The target is bacterial large ribosomal subunit protein bL21.

Target sequence: MYAVFQVSGFQFNAEEGEVLRIPLQKVDKGSKLDFDEVLLLKDDDTTLIGNPLVDGAKIEAEVLEHGKDGKITIYKYKRRTKYRLTQGHRQDFSEIKINKIIAPEK

Starting nanobody (VHH) sequence: DVQLVESGGGLVQPGGSLRLSCAASGFTVYDYTMGWFRQAPGKEREFIGAIYRGGRTRYYAVSEKGRFTISRDNSKNTLYLQMNSLRPEDTAVYYCAATTRDDWWDHPESYQYWGQGTLVTVSS

Backbone model:
Amino acid sequence: MYAVFQVSGFQFNAEEGEVLRIPLQKVDKGSKLDFDEVLLLKDDDTTLIGNPLVDGAKIEAEVLEHGKDGKITIYKYKRRTKYRLTQGHRQDFSEIKINKIIAPEK
Amino acid sequence: DVQLVESGGGLVQPGGSLRLSCAASGFTVYDYTMGWFRQAPGKEREFIGAIYRGGRTRYYAVSEKGRFTISRDNSKNTLYLQMNSLRPEDTAVYYCAATTRDDWWDHPESYQYWGQGTLVTVSS
């Protein structure tokens, strides 16, 4: 079974057991995530296409780690307005594992 | 004015279920990241989970094993926490909270508004 889902304004393809990089999710490593903005869901027997979302579908995932996509330091002009805000919002990512794709129950 | 009012707390036996509500006024719950926290006597406030503003992504604490589910009803401007398989260790005051800050949503200091809390007691 696989799905197309949306998080942070971007679409991703997901299969159970897959590890994805998505925009930073500001929760601790090991946190559980449920994504229910599912656009398409396909299993062996059915294909569900959302209008725009497949209601009742969701993806269960967990945060494995966070990382930084390097060297976005050219925008230092606004640094130091808030220590925390400067630290984490540029090209940061979260690595997530797709644990389960749940189809809607009728 | 911004207000959050939790309800639905009470006494429940181990293994039971309870649904908490958080009615919001003064803002639209869809536009805020909404979180649930709890505080047992003598302990620090513990993150349970949150639902991200402007979307449906839900976050749950590392320690939660799928017993709790967060939902939001935008038409009623209300946040919910469904709690199943309750244990005595779940006894605490449960708080809902709201924020628009772009900060760590499992940290209490990231939240701008808080309810007064509702007591949940799980006792055999």
């Amino acid at each position: 079974m696989y799905a197309v889902f949306q998080v942070s304004g971007f679409q991703f393809n997901a299969e159970e057991g897959e590890v994805l990089r998505i925009p930073l999710q500001k929760v601790d490593k090991g946190s559980k995530l449920d994504f229910d903005e599912v656009l398409l869901l396909k299993d062996d027997d059915t294909t569900l296409i959302g209008n725009p979302l497949v209601d009742g579908a969701k993806i269960e995932a967990e945060v494995l780690e966070h990382g930084k996509d390097g060297k976005i330091t050219i925008y230092k002009y606004k640094r130091r307005t808030k220590y925390r805000l400067t630290q984490g919002h540029r090209q940061d990512f979260s690595e997530i594992k797709i644990n389960k794709i749940i189809a809607p129950e009728k | 004015d911004v207000q959050l009012v939790e309800s639905g707390g009470g006494l429940v036996q181990p293994g039971g279920s309870l649904r908490l509500s958080c009615a919001a006024s003064g803002f639209t719950v869809y536009d805020y990241t909404m979180g649930w926290f709890r505080q047992a006597p003598g302990k620090e406030r513990e993150f349970i989970g949150a639902i991200y503003r402007g979307g449906r992504t839900r976050y749950y604490a590392v320690s939660e094993k799928g017993r709790f589910t967060i939902s939001r009803d935008n038409s009623k401007n209300t946040l919910y926490l469904q709690m199943n398989s309750l244990r005595p260790e779940d006894t605490a005051v449960y708080y809902c909270a709201a924020t628009t800050r772009d900060d760590w949503w499992d940290h209490p200091e990231s939240y701008q508004y808080w309810g007064q809390g509702t007591l949940v007691t799980v006792s055999s």

All structures and effects on binding described here are computed predictions, not laboratory measurements.

## Mutant 1: Y59L

Y59L replaces the binder's CDR2 Tyr59, which hydrogen-bonds to target Gln25 and rests against Gln25, Val27 and Leu33. The predicted effect on binding is an impairment relative to the start. No reliable bound structure emerges, possibly because leucine offers neither the ring nor the hydroxyl for this partly polar patch.

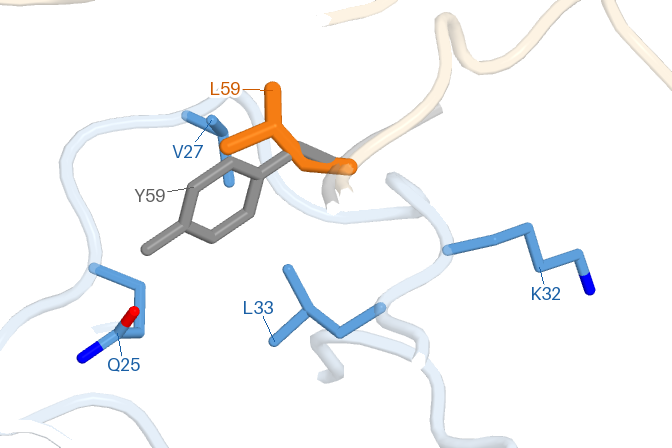
Y59L, with the old side chain in gray, the new one in orange, and target Gln25, Val27, Lys32 and Leu33 in blue. Each close-up shows one of several predicted models, with close polar atoms joined by dashes; a bond that most other predictions lack is treated as absent in the text.

## Mutant 2: W104R+H107T

W104R+H107T alters the binder's CDR3, where Trp104 lies against target Lys26, Val27 and His66, and His107 grazes target Asp28. The modelled interaction suffers, and the binder's placement becomes uncertain. Putting a positive charge in place of a broad ring beside Lys26 may be unfavorable, although the two changes cannot be separated.

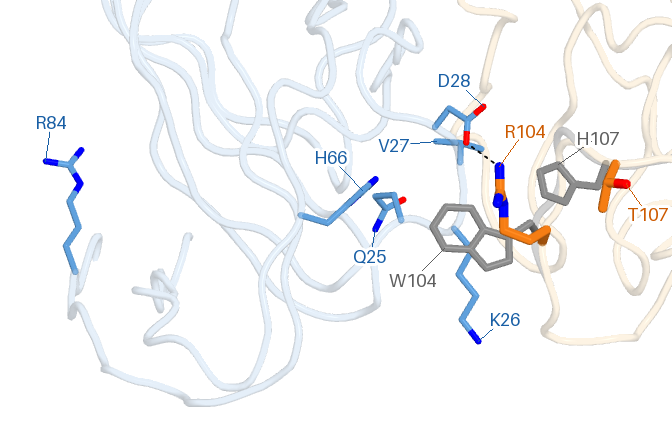
W104R+H107T with target Lys26, Val27, Asp28 and His66.

## Mutant 3: Y59L+D102S

Y59L+D102S removes both the tyrosine at target Gln25 and CDR3 Asp102, which forms a salt bridge and a backbone hydrogen bond with target Lys26. With this pair introduced, binding is expected to weaken. The new contacts are unresolved, but serine cannot form a salt bridge, and Y59L is already unfavorable alone.

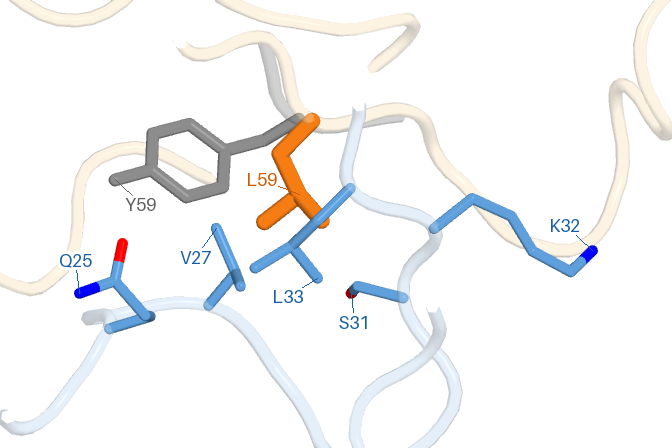
Y59L, overlaid on the earlier design's pose, with target Gln25, Val27 and Leu33.

## Mutant 4: D103T+E109D

D103T+E109D changes two acidic CDR3 residues: Asp103 brushes target Lys26, while Glu109 has no lasting target contact. The prediction is a probable impairment. The mutant has no dependable binding geometry, and the sparse original contacts do not explain the loss.

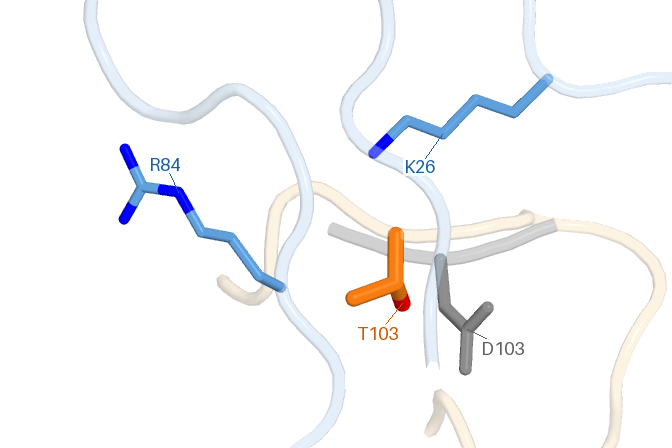
D103T with target Lys26 and Arg84.

## Mutant 5: D103Y

D103Y puts an aromatic ring at the binder position that lightly touches target Lys26. The computed interaction suffers, with no well-defined complex. A bulky side chain may disturb this stretch of CDR3, where the neighboring Asp102 and Trp104 both engage the target.

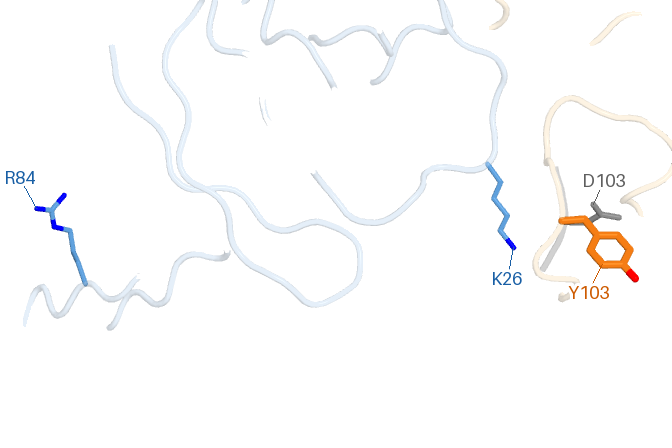
D103Y with target Lys26 and Arg84.

## Mutant 6: R58I+W104Y

R58I+W104Y spans two binder loops. CDR2 Arg58 pairs its backbone with target Asp34 and forms a salt bridge with Asp36, while CDR3 Trp104 covers target Lys26, Val27 and His66. With both replaced, binding is predicted to weaken. The bound arrangement is uncertain, and either the lost charge or the smaller ring could contribute.

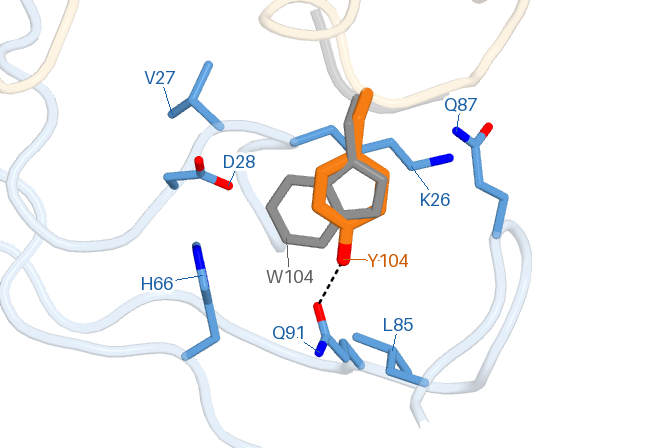
W104Y with target Lys26, Val27 and His66.

## Mutant 7: R58G+Y59P

R58G+Y59P replaces adjacent CDR2 residues that lie along the target strand carrying Leu33 and Asp34. The computed result is an impairment, and the binder cannot be placed reliably. Both side-chain contacts are given up, and a flexible glycine beside a constrained proline probably also disfavors backbone pairing with the strand.

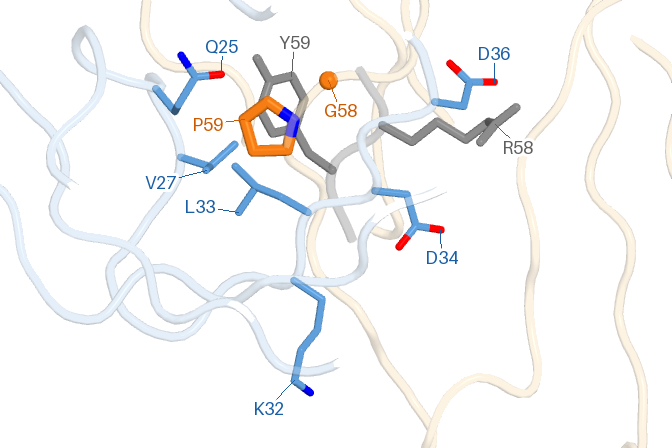
R58G+Y59P, overlaid on the earlier design's pose, with target Gln25, Leu33, Asp34 and Asp36.

## Mutant 8: R58K+W104Y

R58K+W104Y exchanges the binder's arginine at target Asp34 and Asp36 for another cation, and its tryptophan at target Lys26, Val27 and His66 for another aromatic. The predicted interaction suffers, so the start remains the running best. No trustworthy contacts emerge; preserving chemical class appears insufficient at one or both positions.

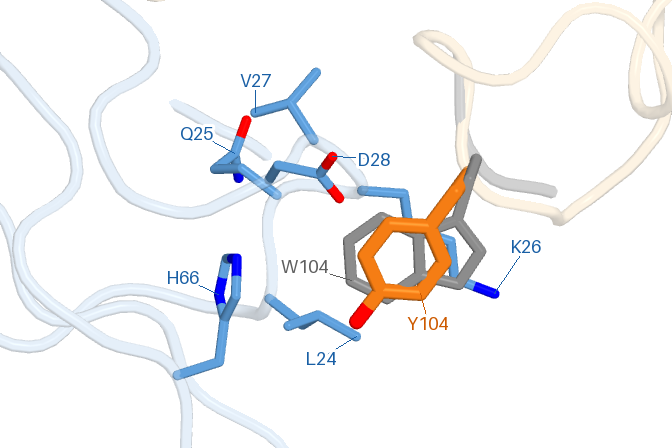
W104Y with target Leu24, Lys26, Val27 and His66.

## Mutant 9: T57I+D103E

T57I+D103E changes CDR2 Thr57, which sits against target Phe35, and CDR3 Asp103, which skims target Lys26. With these changes, binding is expected to improve, and the mutant becomes the running best.

Ile57 still meets Phe35, and Glu103 remains marginal to the interface. Binder Arg56 trades its packing against target Asp36 for a hydrogen bond between their backbones. Isoleucine is hydrophobic and favors extended backbones, which may suit both Phe35 and its strand, but neither change is tested alone.

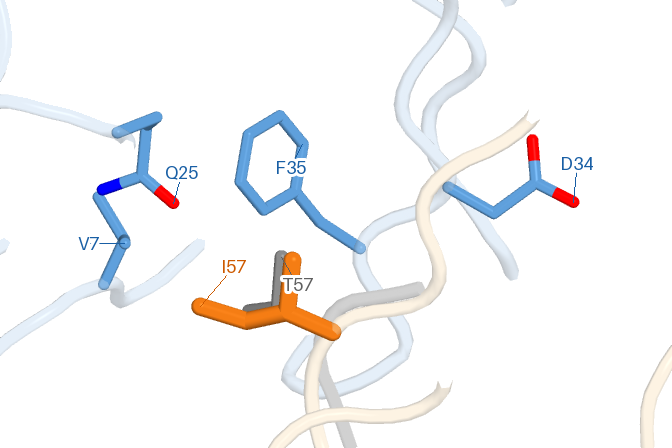
T57I with target Val7, Gln25, Asp34 and Phe35.

## Mutant 10: E103G

E103G removes the newly introduced CDR3 side chain, which makes only glancing contact with target Lys26. The prediction is a large improvement, and the running best now carries Ile57 and Gly103.

Gly103 also scarcely reaches Lys26, and binder Asp102 loses its backbone hydrogen bond to that residue, so the contacts do not explain the gain. Glycine may let the loop adopt a less strained backbone shape between Asp102 and Trp104.

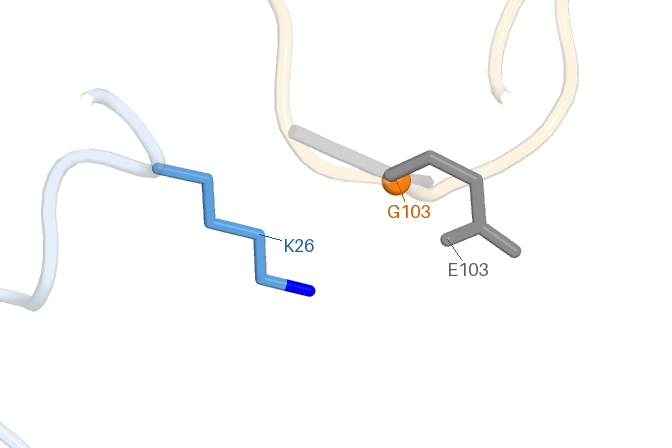
E103G with target Lys26.

## Mutant 11: T100N+W104Y

T100N+W104Y alters CDR3 Thr100, which has no persistent target contact, and Trp104, which in the running best touches target Leu24, Lys26, Val27 and His66. The modelled interaction suffers.

Tyr104 keeps Lys26 and Val27 but loses Leu24 and His66. Asn100 finds no steady partner, while binder His107 gains a hydrogen bond to target Asp28. Reduced ring coverage is a plausible cause that fits every W104Y mutant, although that change never appears alone.

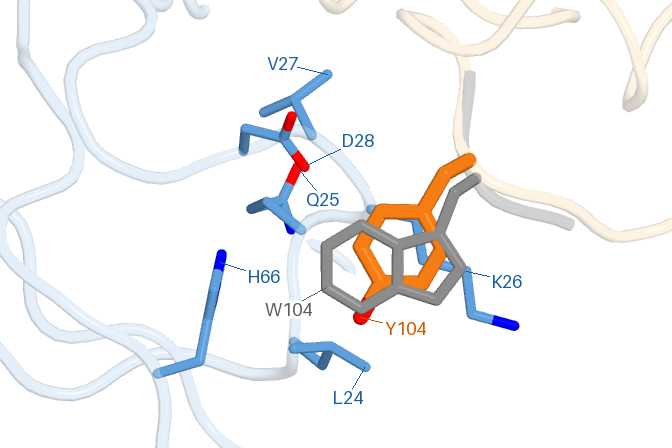
W104Y with target Leu24, Lys26, Val27 and His66.

## Mutant 12: Y59N

Y59N substitutes a small amide for the CDR2 ring that contacts target Gln25, Val27 and Leu33. With this change, binding is predicted to weaken greatly. No convincing complex forms in the model. Asparagine can hydrogen-bond, but is probably too short and polar to cover the two hydrophobic residues.

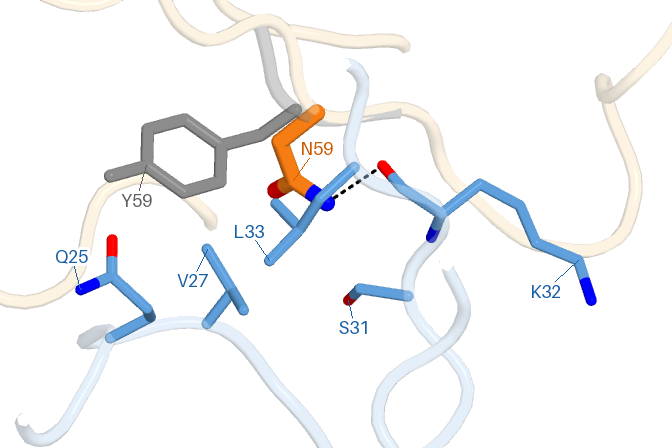
Y59N with target Gln25, Val27 and Leu33.

## Mutant 13: Y59F+G103P

Y59F+G103P takes the hydroxyl from binder Tyr59, the hydrogen-bond partner of target Gln25, and places proline where binder Gly103 brushes target Lys26. The computed effect is a large impairment, leaving the contacts undetermined. The missing hydroxyl, a stiffened CDR3 or both may be responsible.

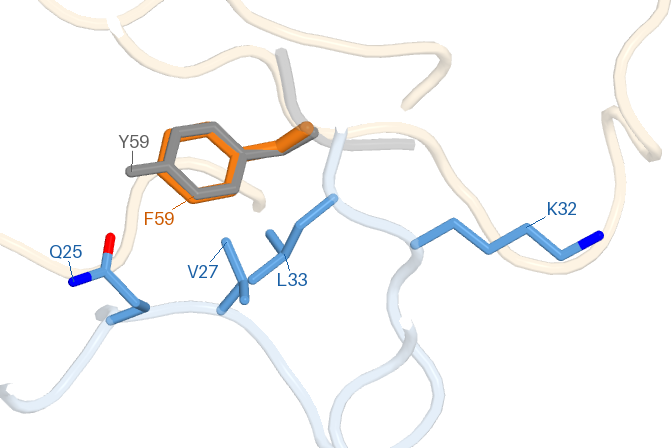
Y59F with target Gln25, Val27, Lys32 and Leu33.

## Mutant 14: R56G

R56G removes the side chain of CDR2 Arg56, a residue that leans on target Glu37 and shares a backbone hydrogen bond with target Asp36. The predicted interaction benefits, and Gly56 joins Ile57 and Gly103 in the running best.

The backbone bond persists while the Glu37 contact disappears. This position seems to contribute through its main chain, which glycine may allow to settle more easily against the target.

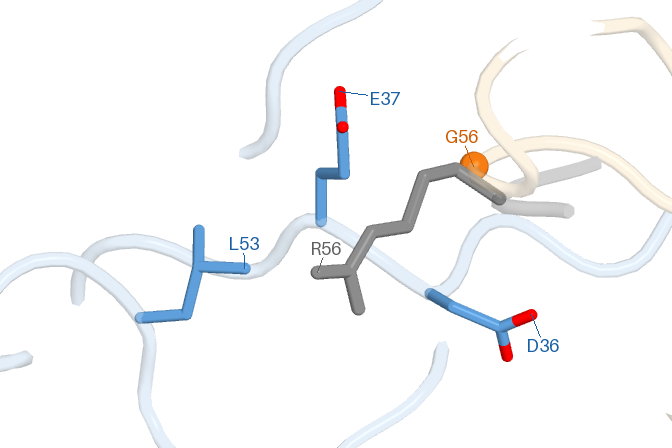
R56G with target Asp36, Glu37 and Leu53.

## Mutant 15: Y59F+D102I

Y59F+D102I affects two polar contacts: binder Tyr59 hydrogen-bonds to target Gln25, and binder Asp102 forms a salt bridge with target Lys26. With this pair introduced, binding is expected to weaken sharply. The binding mode is unclear, but neither new side chain can reproduce those bonds, suggesting that hydrophobic bulk is inadequate at one or both sites.

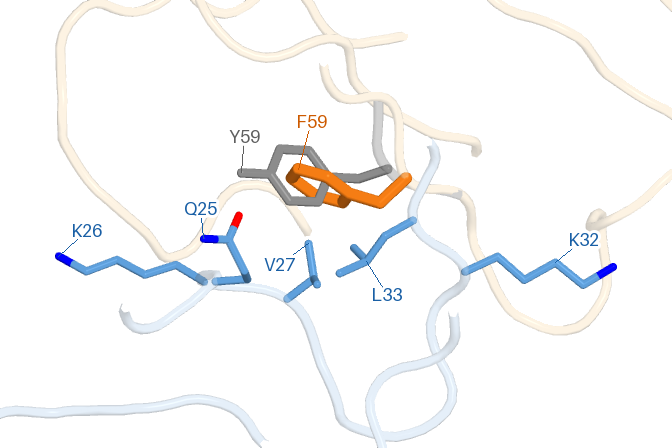
Y59F, overlaid on the earlier design's pose, with target Gln25, Lys26, Val27 and Leu33.

## Mutant 16: I57F+D106P

I57F+D106P changes CDR2 Ile57, which contacts target Phe35, and CDR3 Asp106, which touches target Val27 and hydrogen-bonds to the backbone of the similarly charged target Asp28. The prediction is a large impairment, with no reliable placement. Phenylalanine may crowd Phe35, while proline may distort the loop and forfeit the hydrogen bond; their separate effects are unknown.

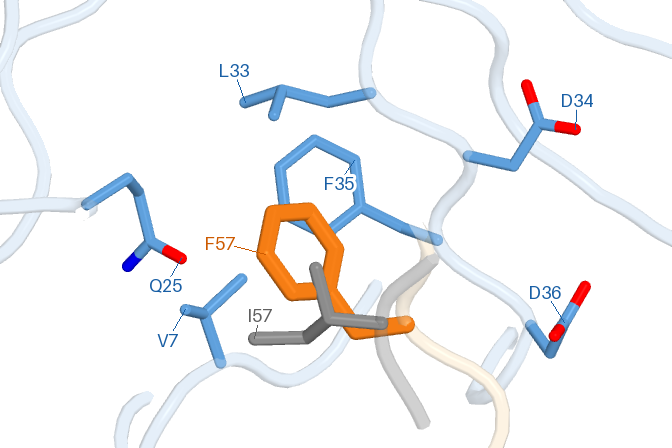
I57F, overlaid on the earlier design's pose, with target Val7, Leu33 and Phe35.

## Best design and interface preferences

The best design is mutant 14, which carries R56G+T57I+D103G relative to the start and is predicted to bind far better.

Final sequence: DVQLVESGGGLVQPGGSLRLSCAASGFTVYDYTMGWFRQAPGKEREFIGAIYRGGGIRYYAVSEKGRFTISRDNSKNTLYLQMNSLRPEDTAVYYCAATTRDGWWDHPESYQYWGQGTLVTVSS

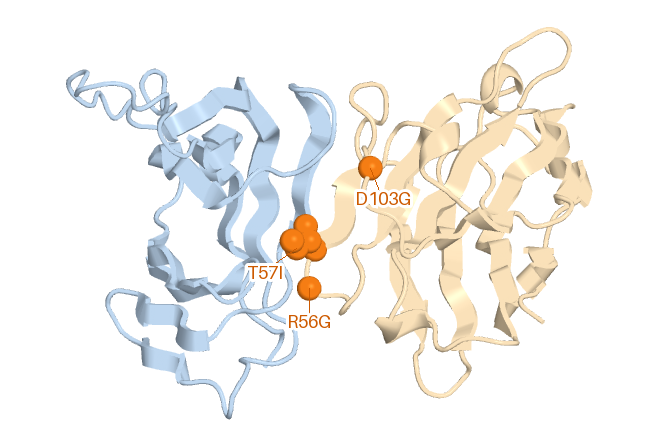
The final complex, with the target in pale blue, the binder in pale orange and the side chains that differ from the start as orange spheres.

The predictions favor a binder whose backbone at positions 56, 58 and 60 pairs with that of target Asp36, Asp34 and Lys32, respectively. Along this stretch they favor glycine at 56, isoleucine at 57 against target Phe35, and arginine at 58 to form salt bridges with both aspartates. Tyr59 is the best-supported side-chain requirement, supplying a ring for target Val27 and Leu33 and a hydrogen bond for Gln25.

In CDR3, the favored arrangement grips the target loop around Lys26. Binder Asp102 complements that lysine's charge, Trp104 spans target Lys26, Val27 and His66, and Trp105 and Asp106 hydrogen-bond to the loop's backbone. Glycine is preferred at 103, despite making little contact.

The predictions argue against replacing Tyr59 or placing a bulky ring at 103. Mutants that replace Arg58, Asp102 or Trp104, put phenylalanine at 57, or introduce proline into either contact segment also fare worse, although that evidence comes only from paired changes.